# A nanobody against a DUF2267 protein

The target is a DUF2267 domain-containing protein from Candidatus Dojkabacteria bacterium.

Target sequence: MTDNSLKQQSPQDNRAAQLREDLQQKIVDIITHKLESGEMTEERAKSIAKMTLAKLPEGISYNELMKVVPTIDHEFEELHNAVLPIVVDYQQKIESQIQSKVSELMKQRKYADALILAKQAIEFESKLRPDKSKPSHNE

Starting nanobody, numbered sequentially along the chain: EVQLVESGGGLVQPGGSLRLSCVGSGRSFRLMSVGWYRQAPGQEPEFLARITMFGEIKYADSVKGRFTISRDLAKSTVYLQMDYLKPEDTAVYYCNAEGLFGKYSAWGQGTQVTVSS

This is the structural model for those sequences.
Amino acid sequence: MTDNSLKQQSPQDNRAAQLREDLQQKIVDIITHKLESGEMTEERAKSIAKMTLAKLPEGISYNELMKVVPTIDHEFEELHNAVLPIVVDYQQKIESQIQSKVSELMKQRKYADALILAKQAIEFESKLRPDKSKPSHNE
Amino acid sequence: EVQLVESGGGLVQPGGSLRLSCVGSGRSFRLMSVGWYRQAPGQEPEFLARITMFGEIKYADSVKGRFTISRDLAKSTVYLQMDYLKPEDTAVYYCNAEGLFGKYSAWGQGTQVTVSS
């Protein structure tokens, strides 16, 4: 019995599965390290594991995964370093795609359309960076 | 770096009972899902029972009602109580520990259980 149909996944499904696996691995490594060093209680470790199972189910779509990943370290700051690279990379990819579309519209002399897209991207990006209100507080 | 040490196997008469133990090393063992499997010569390995780090238990239908898995966290030990043993229960029994999300797997060396009249 072969499961060739299970191996024919879309590129987006493969990307989500790989990212989920990588994130789970980083979370396990953080928990294990801190538990063995005494920096984390068993109760805290179980809470993180429960949250991770709930938010990262097997088969999660790429779109749903990208909505969830920025929320993973909200109550569990220990996970910040696992989450941040994924969020930054995602934001950079979106910014690059938008810049490419704006440049294309500018070459077509569709300046009003390009301006509308750029304005929408700025508004969307500001909604994705809720910590803009905090950086000046720490200086 | 988790190591598993199994014990409690042996020869037992039909209808008898046996308790297997799986002792795990390291603090991380307490966060692992631990299961029992068996393999008779010439057959595929068979899942028997598993207990998760949250205490959730699952049994194979073939042993439900006769086998009981339990855990003693203070001793870092998972037990398989086997009651009403039959000759077809004769096999090498293995414990397996899996870390969170299926990461970092370990197997014990196996312990022989022989049920013979």

Every structure and outcome here comes from prediction, and binding has not been measured.

## Binder position 101 in CDR3

Q: The binder's Phe101 rests against the target's Gln24, Ile27, Val28, Ala49, Thr52 and Leu53. What does methionine in place of Phe101 do?

A: Predicted binding is weaker, and no reliable pose emerges. A flexible chain probably fills this largely nonpolar patch less well than a flat ring.

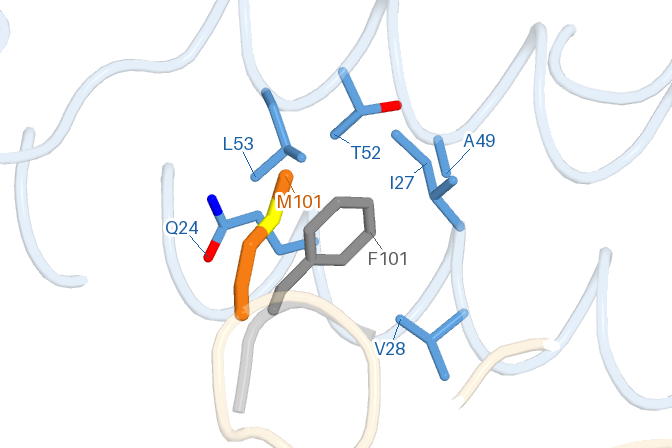
Methionine in place of Phe101, with the old side chain gray, the new one orange and target residues, including Ile27, Val28 and Leu53, blue. Only one of the repeated predictions is pictured each time, with dashes for its possible hydrogen bonds; the text follows the consensus of the predictions, so the two can differ.

Q: What about tryptophan in place of Phe101, against that same patch?

A: The design ranks higher and becomes the parent sequence, on which further steps build. Tryptophan loses target Ala49 but reaches Leu56, while binder Leu100 trades target Ile31 for Val28 and Leu53. The broad ring's nonpolar packing may outweigh a new like-charge approach between binder Arg71 and target Lys46.

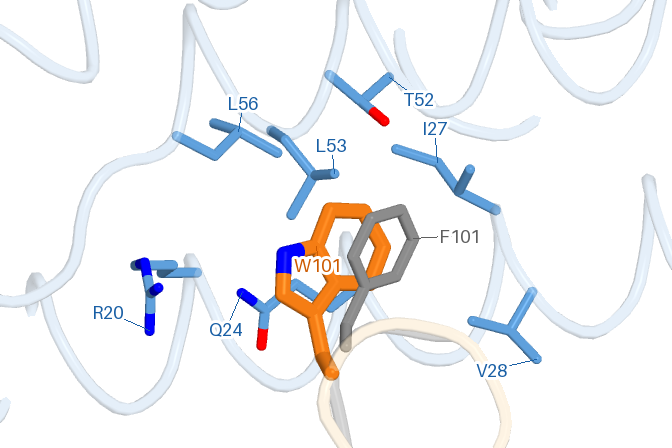
Tryptophan in place of Phe101, near target Ile27, Val28, Leu53 and Leu56.

## The CDR1 and CDR3 contacts

Q: Binder Gly26 only grazes target Glu36. How does histidine in place of Gly26 fare?

A: It ranks far lower, with no dependable placement on the target. So marginal an original contact does not explain the drop.

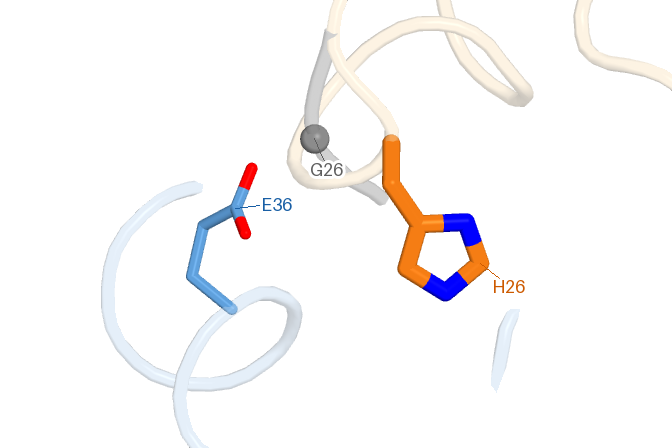
Histidine in place of Gly26, overlaid on the parent's pose near target Glu36.

Q: Binder Trp101 covers the target patch around Ile27, Val28 and Leu53. What follows from serine in place of Trp101?

A: Predicted binding is much weaker, and the pose becomes uncertain. A small polar side chain presumably leaves the patch uncovered.

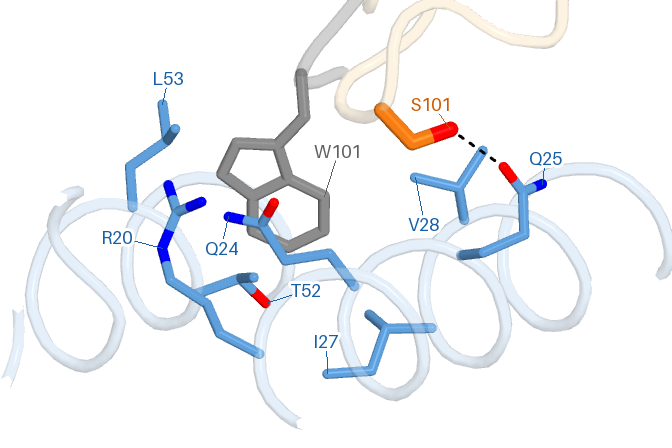
Serine in place of Trp101, near target Ile27, Val28 and Leu53.

Q: In CDR1, Gly26 skims target Glu36, Ser28 hydrogen-bonds to it, Arg30 forms a salt bridge with Glu42, and Leu31 touches Leu35 and Lys46. What if the binder has serine in place of Gly26, glutamate in place of Ser28, threonine in place of Arg30 and alanine in place of Leu31?

A: This step ranks far lower and yields no trustworthy complex. Adding an acid beside target Glu36, removing a salt bridge and shrinking a nonpolar contact could all contribute.

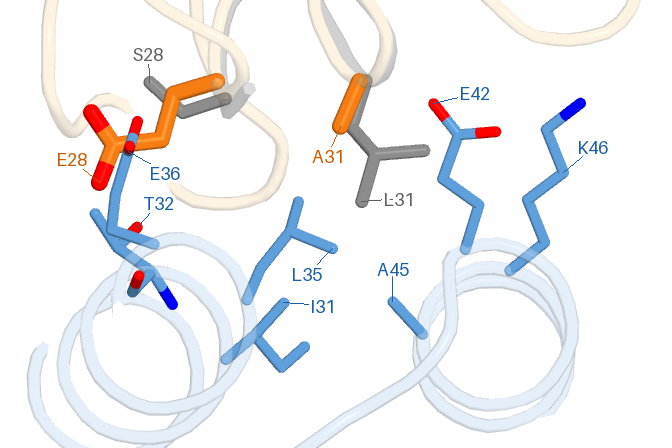
Alanine in place of Leu31 and glutamate in place of Ser28, overlaid on the parent's pose near target Leu35 and Glu36.

Q: Binder Val34 and Lys58 make no lasting target contact, Trp101 covers the patch, and Lys103 pairs with target Glu21 while touching Gln25 and Val28. What comes of isoleucine in place of Val34, asparagine in place of Lys58, phenylalanine in place of Trp101 and arginine in place of Lys103?

A: Predicted binding is far weaker, without a settled pose. Phenylalanine fits in the starting design and arginine keeps the charge, so the cause is unclear.

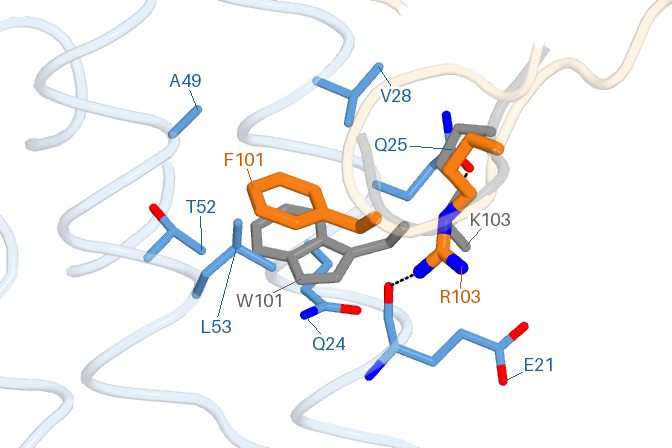
Phenylalanine in place of Trp101 and arginine in place of Lys103, near target Glu21, Val28 and Leu53.

## Binder positions 30 and 31

Q: Binder Arg30 lies against target Glu42 in a salt bridge. What is the effect of asparagine in place of Arg30?

A: The mutation ranks lower. Asparagine still touches Glu42 and hydrogen-bonds to it, and binder Arg71 no longer sits close to target Lys46. A neutral hydrogen bond seems a poor substitute for the charge pair.

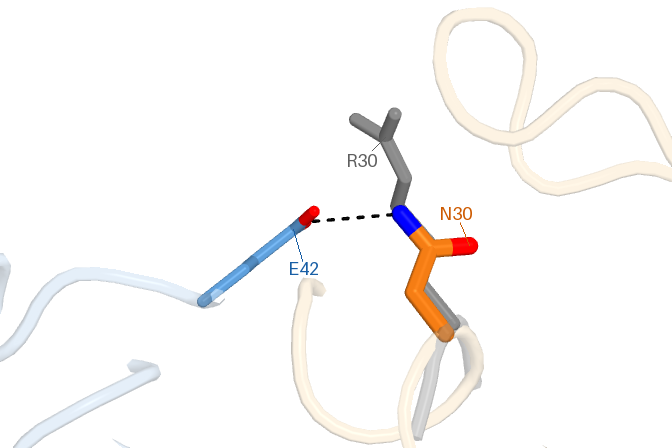
Asparagine in place of Arg30, beside target Glu42.

Q: Binder Leu31 meets target Leu35 and Lys46. How does isoleucine in place of Leu31 compare?

A: Predicted binding is stronger, and this becomes the parent sequence. Isoleucine keeps Leu35 and exchanges Lys46 for Ala45, while binder Leu100 loses target Val28. Branching nearer the backbone may suit this nonpolar spot on the helices better.

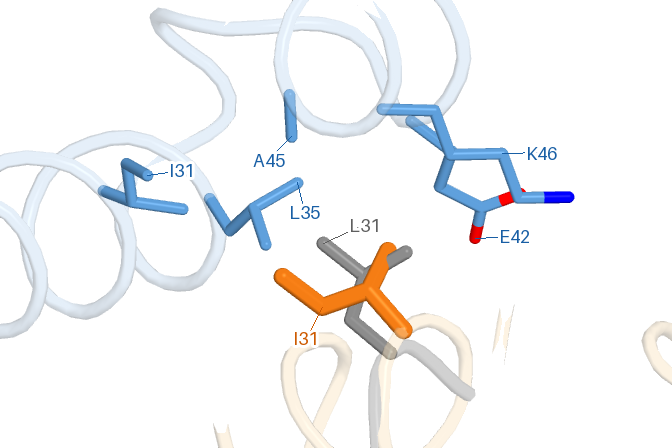
Isoleucine in place of Leu31, near target Leu35, Ala45 and Lys46.

## Across the binding loops

Q: Binder Gly26 brushes target Glu36, Arg27 hydrogen-bonds with Leu35 and Glu36, Leu100 touches Ala49 and Leu53, and Lys103 pairs with Glu21. What happens with aspartate in place of Gly26, phenylalanine in place of Arg27, isoleucine in place of Leu100 and asparagine in place of Lys103?

A: The design ranks far lower and cannot be placed with confidence. Losing positive charges and gaining a negative one may clash with the target's glutamates, though no mutation is isolated.

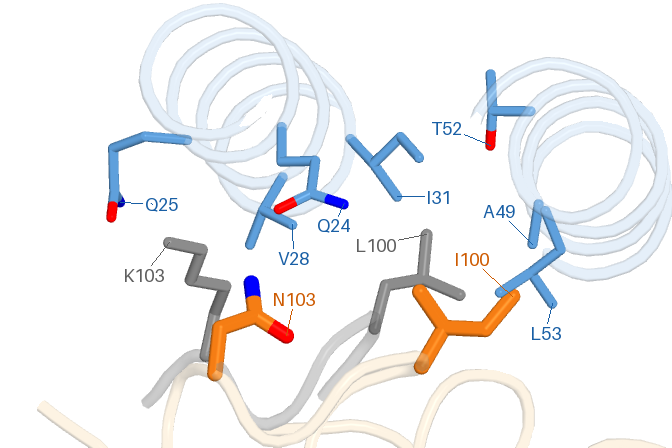
Isoleucine in place of Leu100 and asparagine in place of Lys103, overlaid on the parent's pose near target Val28, Ala49 and Leu53.

Q: Binder Ser28 hydrogen-bonds to target Glu36, Trp101 covers the patch, Lys103 pairs with Glu21, and Tyr104 hydrogen-bonds to Gln25 and Asp29. What about isoleucine in place of Ser28, phenylalanine in place of Trp101, tyrosine in place of Lys103 and glycine in place of Tyr104?

A: Much weaker binding is predicted. Binder Ile28 gains target Thr32 but keeps only its backbone bond to Glu36, and Phe101 misses Ile27 and Leu56. Tyr103 retains the packing without the salt bridge, and Gly104 has no stable contact. The combined polar losses plausibly matter.

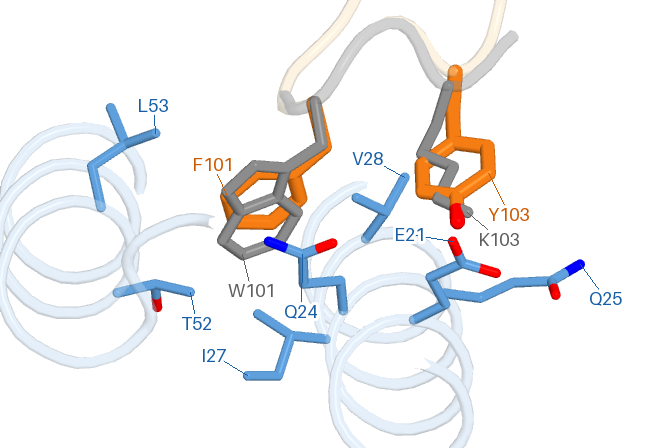
Phenylalanine in place of Trp101 and tyrosine in place of Lys103, near target Glu21, Val28 and Leu53.

Q: Binder Gly26 and Arg27 adjoin target Glu36, Ile31 touches Leu35 and Ala45, and Trp101 covers the patch. How do asparagine in place of Gly26, lysine in place of Arg27, glutamate in place of Ile31 and histidine in place of Trp101 fare together?

A: They rank far lower, leaving the pose unresolved. Polar groups at the nonpolar contacts of positions 31 and 101 are likely suspects.

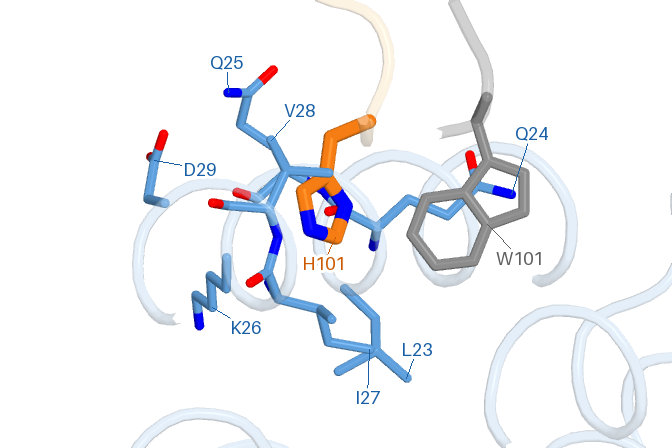
Histidine in place of Trp101, overlaid on the parent's pose near target Gln24, Ile27 and Val28.

Q: Binder Gly26 and Ser28 border target Glu36, Leu100 touches Ala49 and Leu53, and Lys103 pairs with Glu21. What results from methionine in place of Gly26, glutamine in place of Ser28, valine in place of Leu100 and leucine in place of Lys103?

A: Predicted binding is again far weaker, with no convincing pose. Leucine cannot form the salt bridge and valine has less reach, but their effects cannot be separated from the CDR1 mutations.

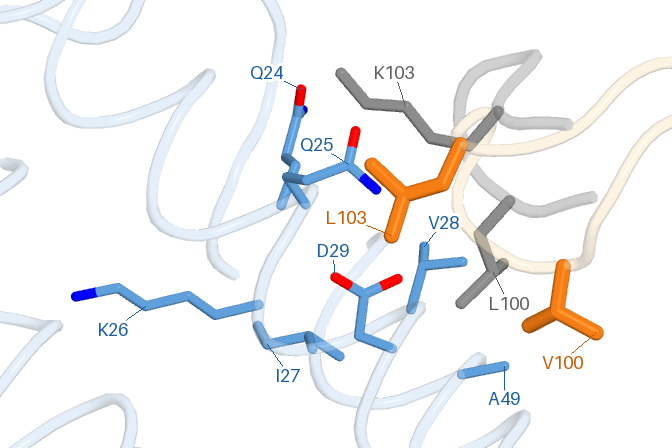
Valine in place of Leu100 and leucine in place of Lys103, overlaid on the parent's pose near target Gln25, Val28 and Ala49.

Q: Binder Arg30 pairs with target Glu42, Ile31 touches Leu35 and Ala45, and Phe54 and Leu100 share Ala49 and Leu53, with Phe54 also on Lys50. What about lysine in place of Arg30, tyrosine in place of Ile31, histidine in place of Phe54 and valine in place of Leu100?

A: The combination ranks far lower, and its position is uncertain. Tyrosine may crowd its site while histidine and valine supply less nonpolar surface.

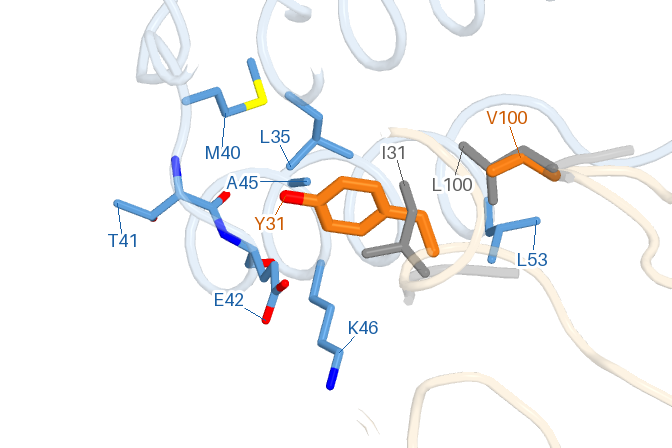
Valine in place of Leu100 and tyrosine in place of Ile31, overlaid on the parent's pose near target Leu35, Ala45 and Leu53.

## The target's glutamates and their surroundings

Q: Binder Gly26 still scarcely meets target Glu36. What does arginine in place of Gly26 do?

A: The ranking is essentially unchanged, so the parent sequence stays. Arginine lies against Glu36 and forms a salt bridge, perhaps too exposed to water to add much.

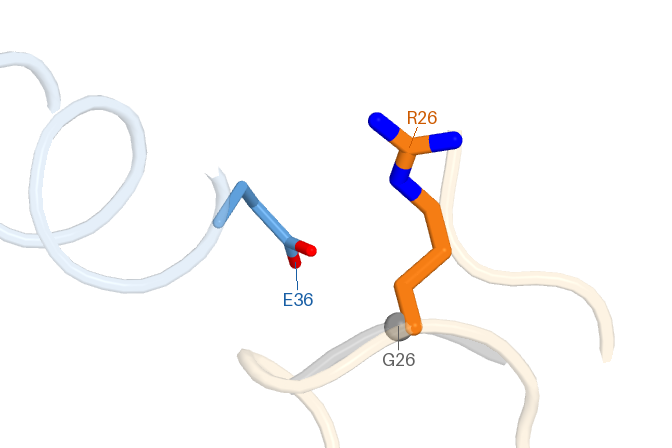
Arginine in place of Gly26, beside target Glu36.

Q: Binder Lys103 pairs with target Glu21 and lies along Gln24, Gln25 and Val28. What about valine in place of Lys103?

A: Predicted binding is far weaker, and no reliable pose remains. Valine lacks both lysine's charge and its reach, and either could matter.

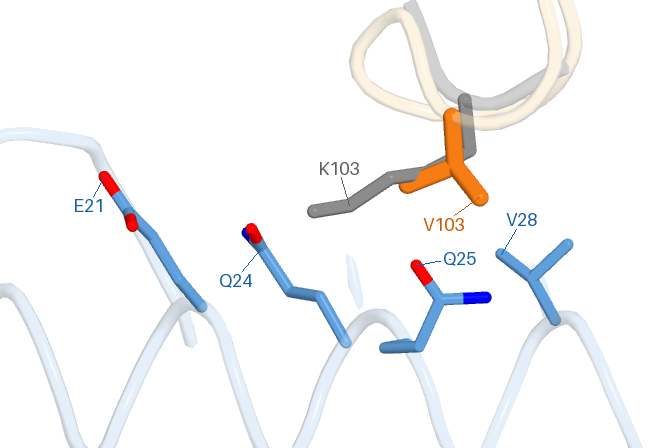
Valine in place of Lys103, near target Glu21, Gln24, Gln25 and Val28.

Q: Binder Gly26 grazes target Glu36, Ser28 hydrogen-bonds to it, Met53 touches Lys46 and Ala49, and Trp101 covers the patch. What comes of arginine in place of Gly26, threonine in place of Ser28, valine in place of Met53 and phenylalanine in place of Trp101?

A: The design ranks higher and becomes the parent sequence. Arg26 rests on target Glu36, Thr28 keeps the hydrogen bonds and adds Thr32, Val53 retains only Lys46, and Phe101 regains Ala49 but loses Leu56. Binder Arg27 gains a salt bridge with target Glu42, and Leu100 shifts from Leu53 to target Ile31. The loops may fit better together, but no single mutation can take the credit.

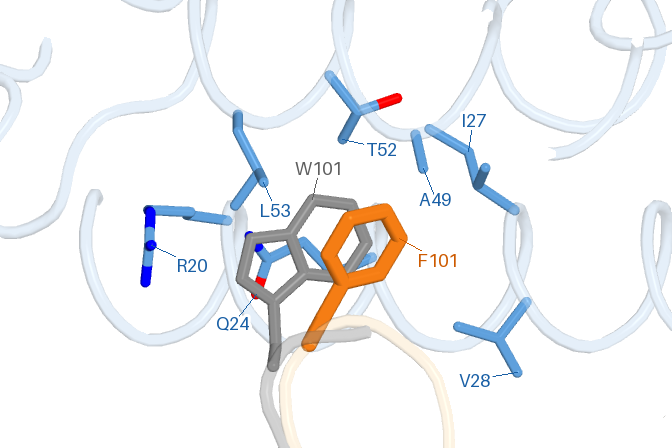
Phenylalanine in place of Trp101, near target Ile27, Val28, Ala49 and Leu53.

Q: Binder Thr28 meets target Thr32 and Glu36, Arg30 pairs with Glu42, Val53 touches Lys46, and Phe101 covers the patch. What follows from glycine in place of Thr28, valine in place of Arg30, isoleucine in place of Val53 and tyrosine in place of Phe101?

A: This step ranks far lower, without a dependable pose. Lost polar contacts in CDR1 and a hydroxyl on the nonpolar patch are both possible causes.

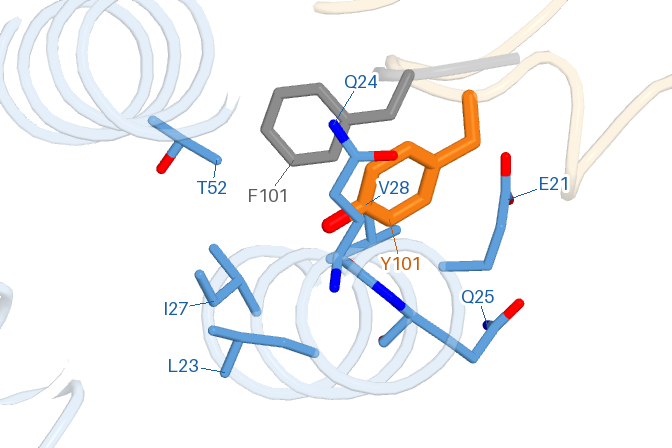
Tyrosine in place of Phe101, overlaid on the parent's pose near target Gln24, Ile27 and Val28.

## The whole interface

The best design differs from the start by carrying Arg26, Thr28, Ile31 and Val53. It ranks far higher than the start, and its interface is predicted with moderate confidence.

Final sequence: EVQLVESGGGLVQPGGSLRLSCVGSRRTFRIMSVGWYRQAPGQEPEFLARITVFGEIKYADSVKGRFTISRDLAKSTVYLQMDYLKPEDTAVYYCNAEGLFGKYSAWGQGTQVTVSS

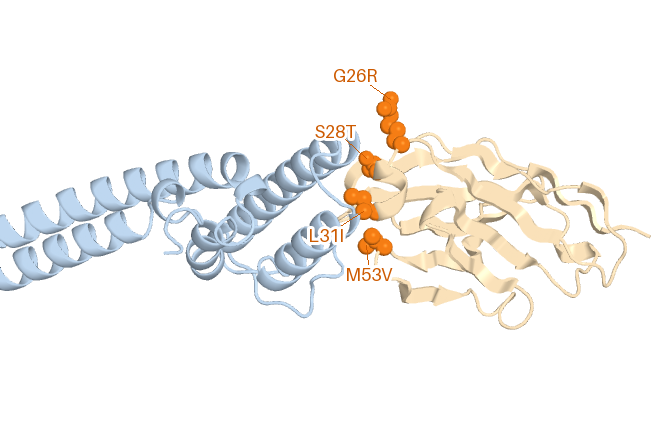
The final complex, with the target pale blue, the binder pale orange and side chains that differ from the start as orange spheres.

The predictions favor a nonpolar aromatic ring, phenylalanine or tryptophan, at binder position 101, over target Ile27, Val28 and Leu53. They prefer isoleucine to leucine at binder position 31, against target Leu35 and Ala45. Binder Leu100 and Phe54 extend the packing, though neither is tested alone.

Around this core, the predictions favor binder Lys103 facing target Glu21 and Arg30 facing Glu42. The best design also has Arg27 pairing with target Glu42, a small hydroxyl side chain at position 28 bonding to Glu36, and Tyr104 bonding to Gln25 and Asp29. They argue against methionine or serine at 101, histidine at 26, and giving up the positive charge at 30 or 103.